Nanobody mutations against Ruegeria TM1040_0449

Target, UPF0102 protein TM1040_0449 from Ruegeria sp.: MTQDARARGQNAHFAGAAAEEIAIRAYLARGLTLVKSRWRGPHGEIDLILRDGETVIFAEVKSSTTRDKAAARIKPAQMQRVFNSAGAFLEGEPLGQLTPARLDVVLVWGAGEVEIIENAYGHG

Starting nanobody: QLQLVESGGGLVQAGGSMRLSCAASRNISNDIMGWHRQAPGKQRELVAKIEGGTIISADSVKGRFTISRDNTKNTVYLQMNSLKVEDTAVYYCAARHLDSLGSYWGQGTQVTVSS

Predicted starting complex, target first:
Amino acid sequence: MTQDARARGQNAHFAGAAAEEIAIRAYLARGLTLVKSRWRGPHGEIDLILRDGETVIFAEVKSSTTRDKAAARIKPAQMQRVFNSAGAFLEGEPLGQLTPARLDVVLVWGAGEVEIIENAYGHG
Amino acid sequence: QLQLVESGGGLVQAGGSMRLSCAASRNISNDIMGWHRQAPGKQRELVAKIEGGTIISADSVKGRFTISRDNTKNTVYLQMNSLKVEDTAVYYCAARHLDSLGSYWGQGTQVTVSS
């Protein structure tokens, strides 16, 4: 293994954790509260679960050096698995499957620039 | 988009009956439909829901409340029998398409049960 490959592995690890923290802070600044992070659902892991009143927000964080590269990491199959795990999470909520909810994608790039794409997956 | 409009609420004596209706602005055959309620000072809670042919009701209303759906009229009903003062609440109709996480909610209709 070359030094460059090892460095990329370490940089990817730190960028992921730092990107999630940036995303959390962006939601907190909007008045949302964090419920869980890195929740292991039955259909896949969800990066962030937040609440805005009765509404539950599921968020996937994508990061890269630029906005466009971060957006390119959005994979339909992964988003479908997150959607399915989100449904399972909602079964435990007081309003069940009818809990108001959405699935967001958070793009993080550069020196910590952030964009929240609300309702980035799902119908209605 | 989906609009939901509840009707049929009002004042009723304990032991009485009342039927709530929820008119939907589109076909609801592929939606989970539900009735929820919020009593003063309480959190909103599920009363009954219908998904396809499966009905789930809260324990507090089992045997007394019946949810039903008429897909040809895009309407969901809640038949409430043997009403108790504890059933006093604003009743909300809710819908979620099976392929979506987003839900739609009506404005609510007040049900007041007097002793």
């Amino acid at each position: 293994m070359t030094q460059d490959a090892r460095a990329r592995g370490q940089n990817a690890h730190f960028a992921g954790a730092a990107a999630e923290e940036i995303a959390i802070r962006a939601y907190l600044a909007r008045g949302l509260t964090l419920v869980k992070s890195r929740w292991r659902g039955p259909h896949g892991e969800i990066d962030l679960i937040l609440r805005d009143g009765e509404t539950v927000i599921f968020a996937e964080v994508k990061s890269s050096t630029t906005r466009d590269k971060a957006a390119a990491r959005i994979k339909p199959a992964q988003m479908q698995r997150v959607f399915n795990s989100a449904g399972a999470f909602l079964e435990g909520e007081p309003l069940g499957q009818l809990t108001p909810a959405r699935l967001d994608v958070v793009l993080v790039w550069g020196a910590g620039e952030v964009e929240i794409i609300e309702n980035a997956y799902g119908h209605g | 988009q989906l609009q939901l409009v509840e009707s049929g609420g009002g004042l009723v004596q304990a032991g009485g009956s009342m039927r709530l209706s929820c008119a939907a602005s589109r076909n609801i055959s592929n939606d989970i439909m539900g009735w929820h309620r919020q009593a003063p000072g309480k959190q909103r809670e599920l009363v009954a829901k219908i998904e396809g042919g499966t009905i789930i009701s809260a324990d507090s209303v089992k045997g007394r409340f019946t949810i039903s759906r008429d897909n040809t009229k895009n309407t969901v009903y809640l038949q409430m029998n043997s009403l108790k003062v504890e059933d006093t609440a604003v009743y909300y109709c809710a819908a979620r398409h099976l392929d979506s996480l987003g839900s739609y909610w009506g404005q609510g209709t007040q049900v007041t049960v007097s002793s």

All structures and binding effects here are computed predictions, and none has been measured. Numbering is sequential along each chain, with no antibody scheme applied.

The site combines a target loop carrying L95, Q97 and L98 with a hydrophobic patch of F58, F83, A86 and A101. Binder I32, H36, K49, A94, R96, S103 and W105 meet the loop, while binder L101 sits against the patch.

The first design is M33A, at a CDR1 methionine that only grazes target L98. There is reason to expect that it makes binding neither stronger nor weaker than in the starting nanobody, which remains the reference. Alanine makes no steady contact, so the methionine probably adds little.

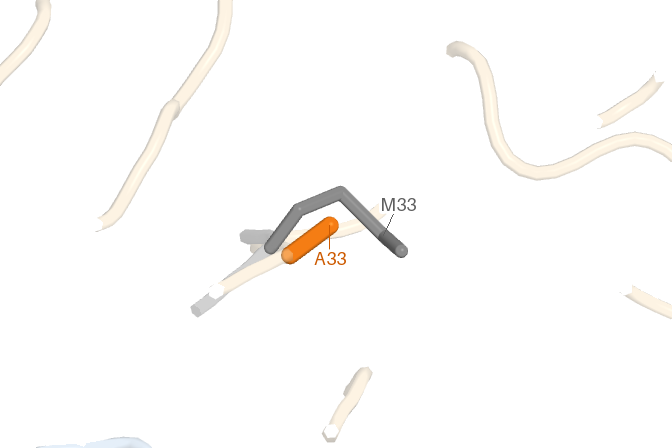
M33A, with no target residue near enough to draw; close-ups show old side chains in gray, new ones in orange and target residues in blue. The close-ups each come from a single predicted structure, whose polar contacts are dashed; only those that persist from model to model count as bonds in the text.

M33A+L98E pairs that mutation with one at the binder's own L98, a CDR3 residue that skims target F83. Compared with the reference, it produces about equivalent predicted binding and is not kept. Both positions stay peripheral, which may explain why the charge is tolerated.

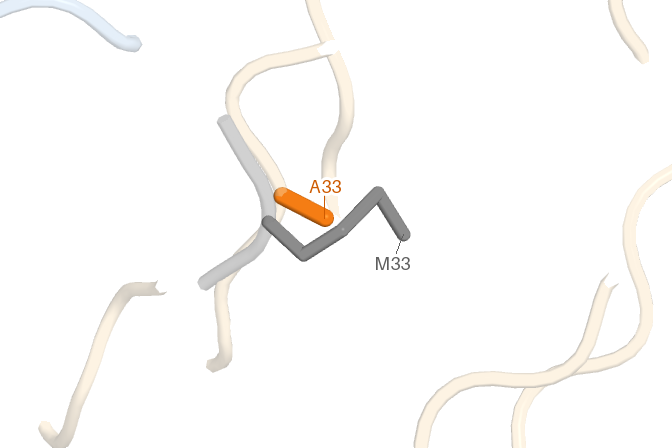
M33A within M33A+L98E, with no target residue near enough to draw.

I32L changes a CDR1 side chain resting against target Q97 and L98. Under this variant, the interaction is predicted to be essentially unaffected, and I32 stays. Leucine reaches the same residues, suggesting that either branching pattern fits.

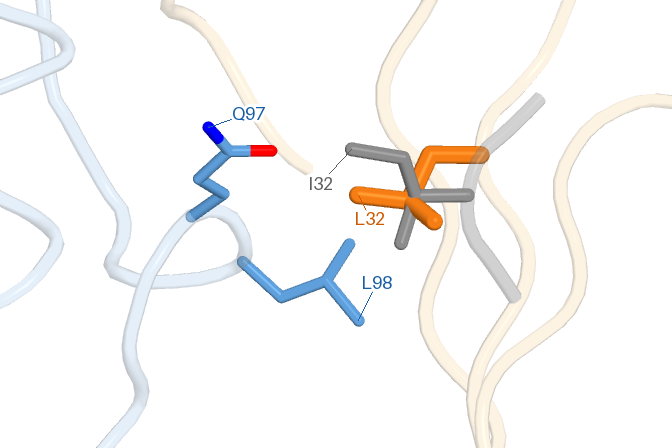
I32L beside target Q97 and L98.

L101Y replaces the CDR3 leucine that contacts target F58, F83, A86 and A101. Computed against the reference, the outcome is negative for binding. The binder can no longer be placed reliably, perhaps because tyrosine is too bulky or polar for the patch.

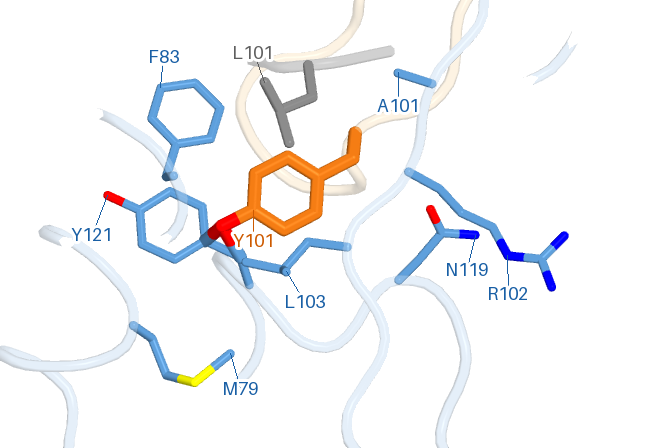
L101Y with target residues including F83, A101, R102 and L103.

G34D+R96L alters a CDR1 glycine at the fringe of target L98 and a CDR3 arginine that lies against target Q97 and hydrogen-bonds to its backbone. There is reason to expect weaker binding from the pair. No dependable pose emerges; a lost hydrogen bond or a carboxylate beside a leucine could each be responsible.

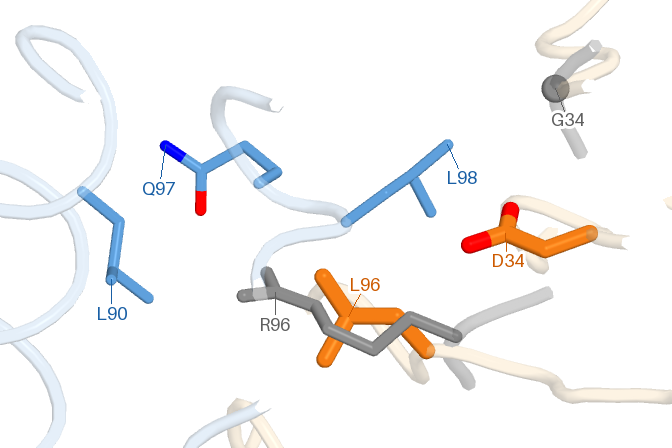
G34D+R96L with target L90, Q97 and L98.

A94Y changes an alanine at the base of CDR3 that touches target L98. Compared with the reference, it produces looser predicted binding. The binding geometry becomes uncertain, plausibly because a ring cannot fit where a methyl group meets the loop.

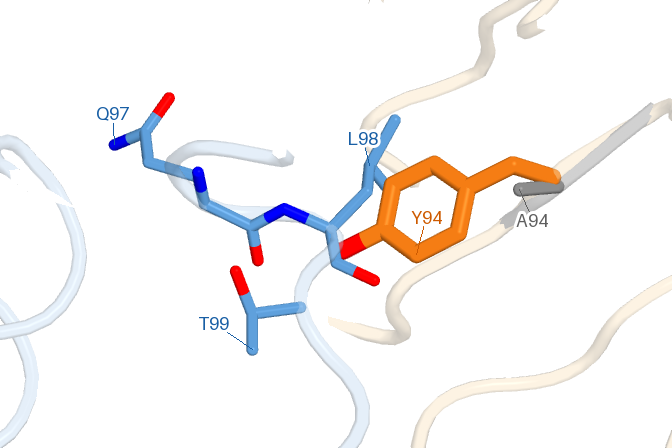
A94Y laid onto the reference pose, with target Q97, L98 and T99.

K49R exchanges a CDR2 lysine that hydrogen-bonds to target Q97. Under this variant, the interaction is predicted to be strongly favoured, and it becomes the reference. R49 forms a salt bridge with target E91 while lying along Q97, probably helped by arginine's longer reach and flat, charged end. Binder G102 and W105 gain hydrogen bonds to the backbone of target A101 and L98, respectively, although some contacts go, including a salt bridge from binder R44 to target E54.

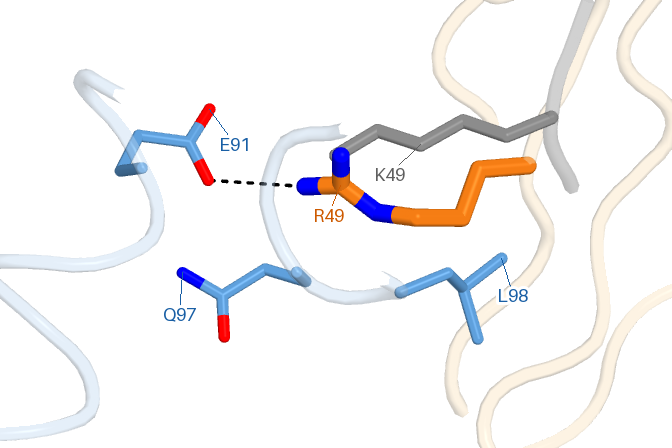
K49R with target E91, Q97 and L98.

R96K replaces an arginine that now hydrogen-bonds to both the backbone and side chain of target Q97. The computed outcome against the reference is negative for binding. Lysine keeps those bonds, but binder L101 loses contact with target R102, and binder G102 loses its bond to target A101. Arginine may therefore help position the rest of CDR3.

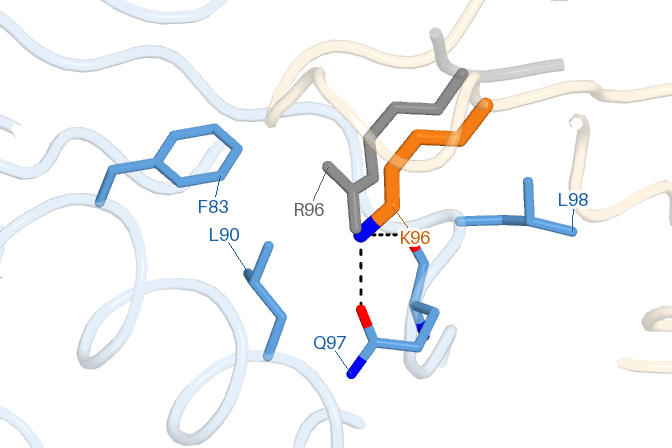
R96K with target F83, L90, Q97 and L98.

D99S changes a CDR3 residue that leans on target H123 and shares a backbone hydrogen bond with it. Binding is expected to be neither stronger nor weaker, so D99 stays. Serine only brushes target F83, G122 and H123, suggesting that the aspartate's contacts contribute little.

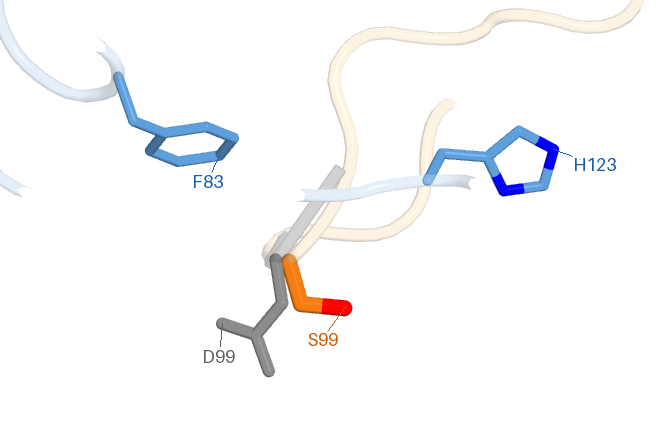
D99S with target F83 and H123.

S103F replaces a CDR3 serine that touches target L98 and hydrogen-bonds to its backbone. Compared with the reference, it produces looser modelled binding. The ring spreads over target L98, T99 and P100, but the serine's hydrogen bond disappears, as do those from binder G102 and W105. The added surface apparently fails to compensate.

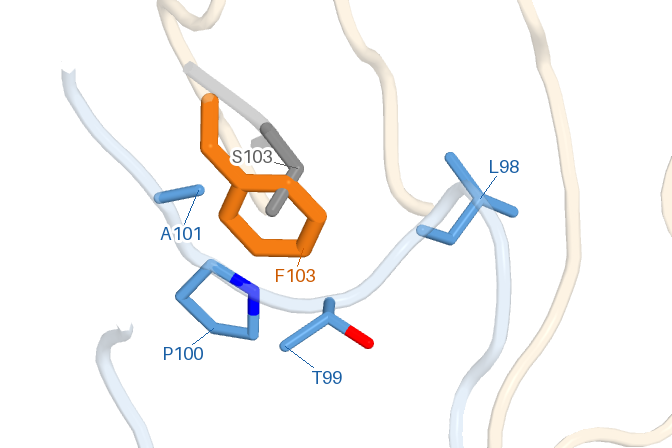
S103F with target L98, T99, P100 and A101.

G102T adds a side chain to the CDR3 glycine whose backbone bonds to that of target A101. Under this variant, the interaction is predicted to be favoured, and the reference becomes K49R+G102T. Threonine loses the bond and only skims target A101 and N119, so its own contacts do not explain the gain. A small repositioning may help, since binder I32 and H36 regain contact with target Q97 and L95, respectively.

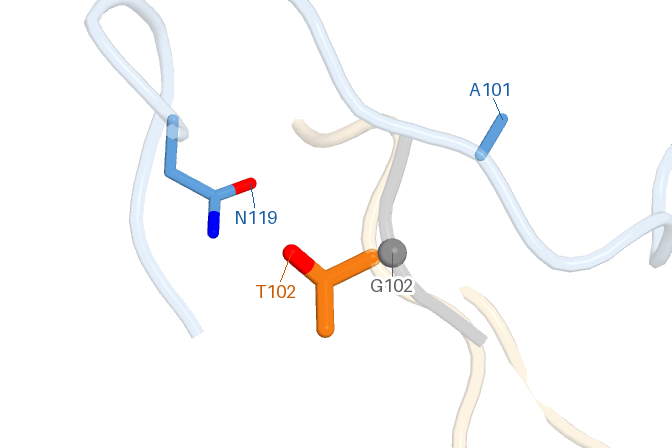
G102T with target A101 and N119.

L101H changes the leucine now surrounded by target F58, F83, A86, A101, R102 and L103. Computed against the reference, the outcome is strongly negative for binding. As with tyrosine, no reliable pose is found, consistent with a patch that prefers an aliphatic side chain to a ring bearing polar atoms.

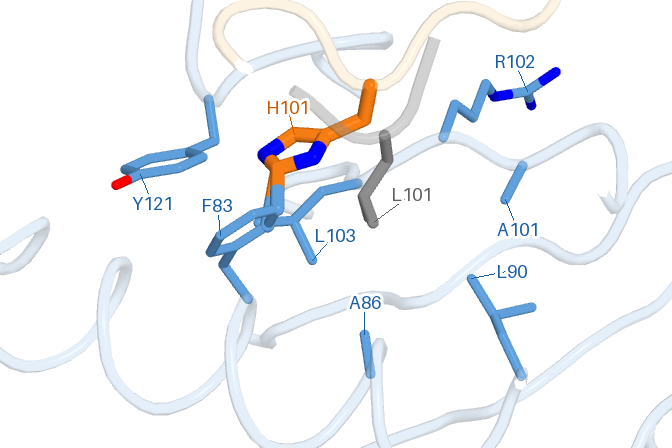
L101H with target residues including F83, A86, A101 and L103.

R49H+S103N alters the arginine that meets target E91 and Q97 and the serine bonded to the backbone of target L98. There is reason to expect much weaker binding. Histidine still touches Q97 but loses the salt bridge. Asparagine bonds to the backbone of target L98 and T99, while binder W105 loses its packing against target L95 and L98. Either loss could matter, and the two mutations cannot be separated here.

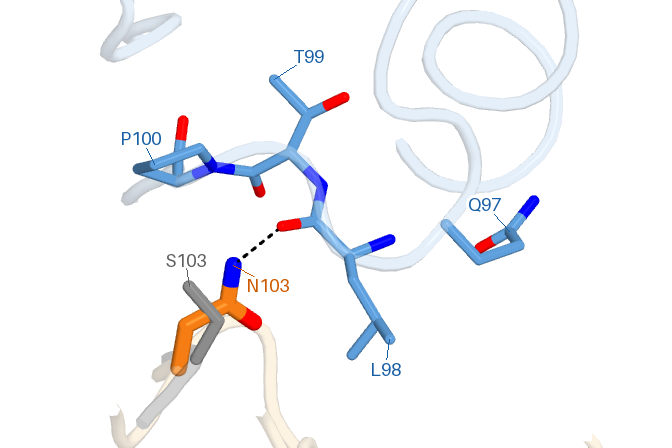
S103N within R49H+S103N, with target Q97, L98, T99 and P100.

I56R+L98K changes two marginal binder residues, CDR2 I56 near target E91 and CDR3 L98 near target F83. Compared with the reference, the pair produces tighter predicted binding, and both are carried forward. R56 joins R49 in pairing with E91, K98 stays peripheral, and binder L46 gains a backbone hydrogen bond with target P94. The new salt bridge is a plausible cause, though neither mutation is tested alone.

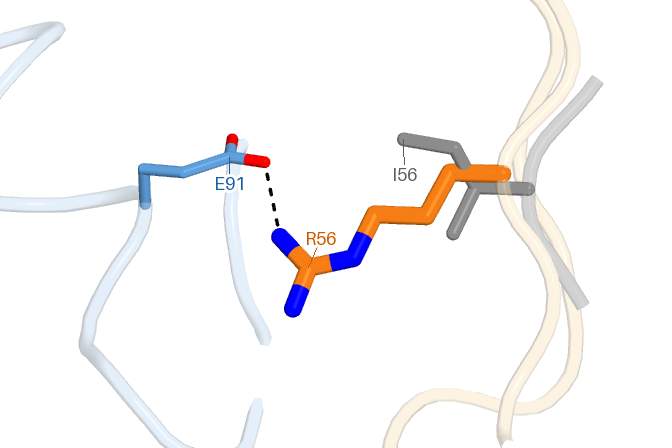
I56R within I56R+L98K, with target E91.

A95F enlarges a CDR3 alanine that scarcely reaches target L98. Under this variant, the interaction is predicted to be strongly disfavoured. Phenylalanine makes no closer contact, while binder L46 loses its bond to target P94 and binder R96 loses contact with target L98. The ring may act indirectly, by distorting the base of CDR3.

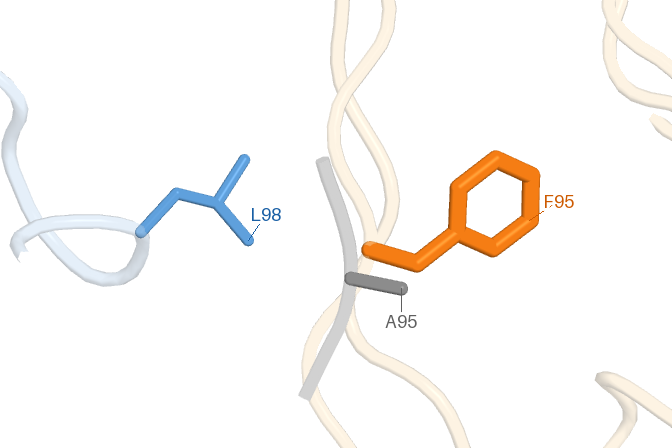
A95F with target L98.

I32V shortens the CDR1 isoleucine lying against target Q97 and L98. The computed outcome against the reference is negative for binding. Valine keeps L98 but loses Q97, and binder R96 slips off target L98. Since leucine is tolerated earlier, reach seems to matter more than branching.

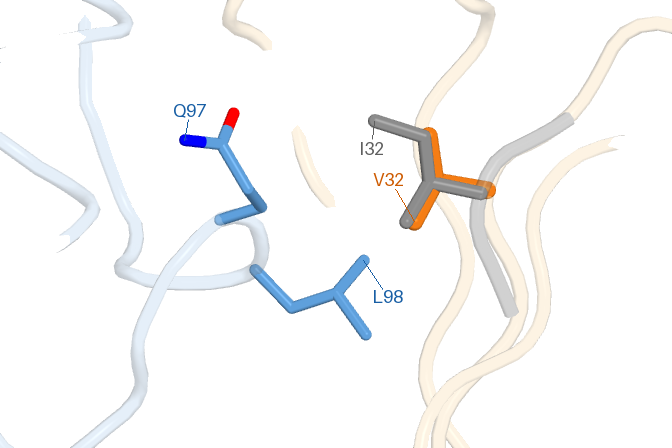
I32V with target Q97 and L98.

The best design is K49R+I56R+L98K+G102T, with a confidently modelled interface and far better predicted binding than the start.

Final nanobody: QLQLVESGGGLVQAGGSMRLSCAASRNISNDIMGWHRQAPGKQRELVARIEGGTIRSADSVKGRFTISRDNTKNTVYLQMNSLKVEDTAVYYCAARHKDSLTSYWGQGTQVTVSS

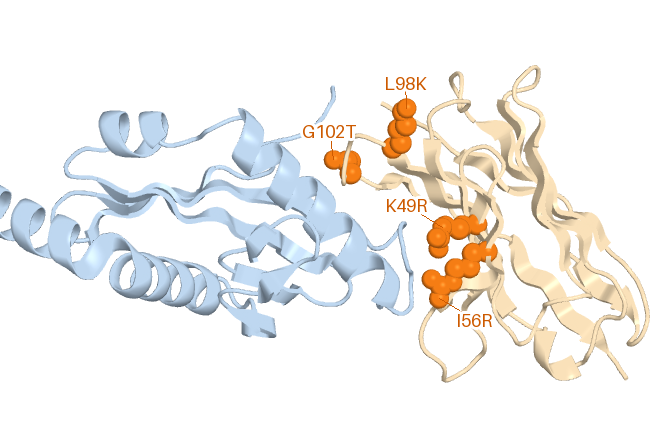
The final complex, with the target in pale blue, the binder in pale orange and the side chains of K49R+I56R+L98K+G102T as orange spheres.

The predictions favour a binder that surrounds target L95, Q97 and L98 with closely fitted side chains. On the binder, that means retaining H36 and W105, with isoleucine or leucine at 32, small residues at 94 and 95, arginine at 96, and serine at 103 to bond to the loop's backbone. The hydrophobic patch around target F83 is best served by leucine at binder 101, among the residues tried. Target E91 favours a long, positive partner: arginine at binder 49, and probably also at 56. Threonine is preferred to glycine at binder 102 for unclear reasons, while binder positions 33, 98 and 99 appear permissive.

The predictions argue against aromatic rings at binder 94, 95, 101 and 103, against shortening 32, and against even the conservative swap to lysine at 96. Extra contact surface seems a poor trade when it costs hydrogen bonds to the target's backbone.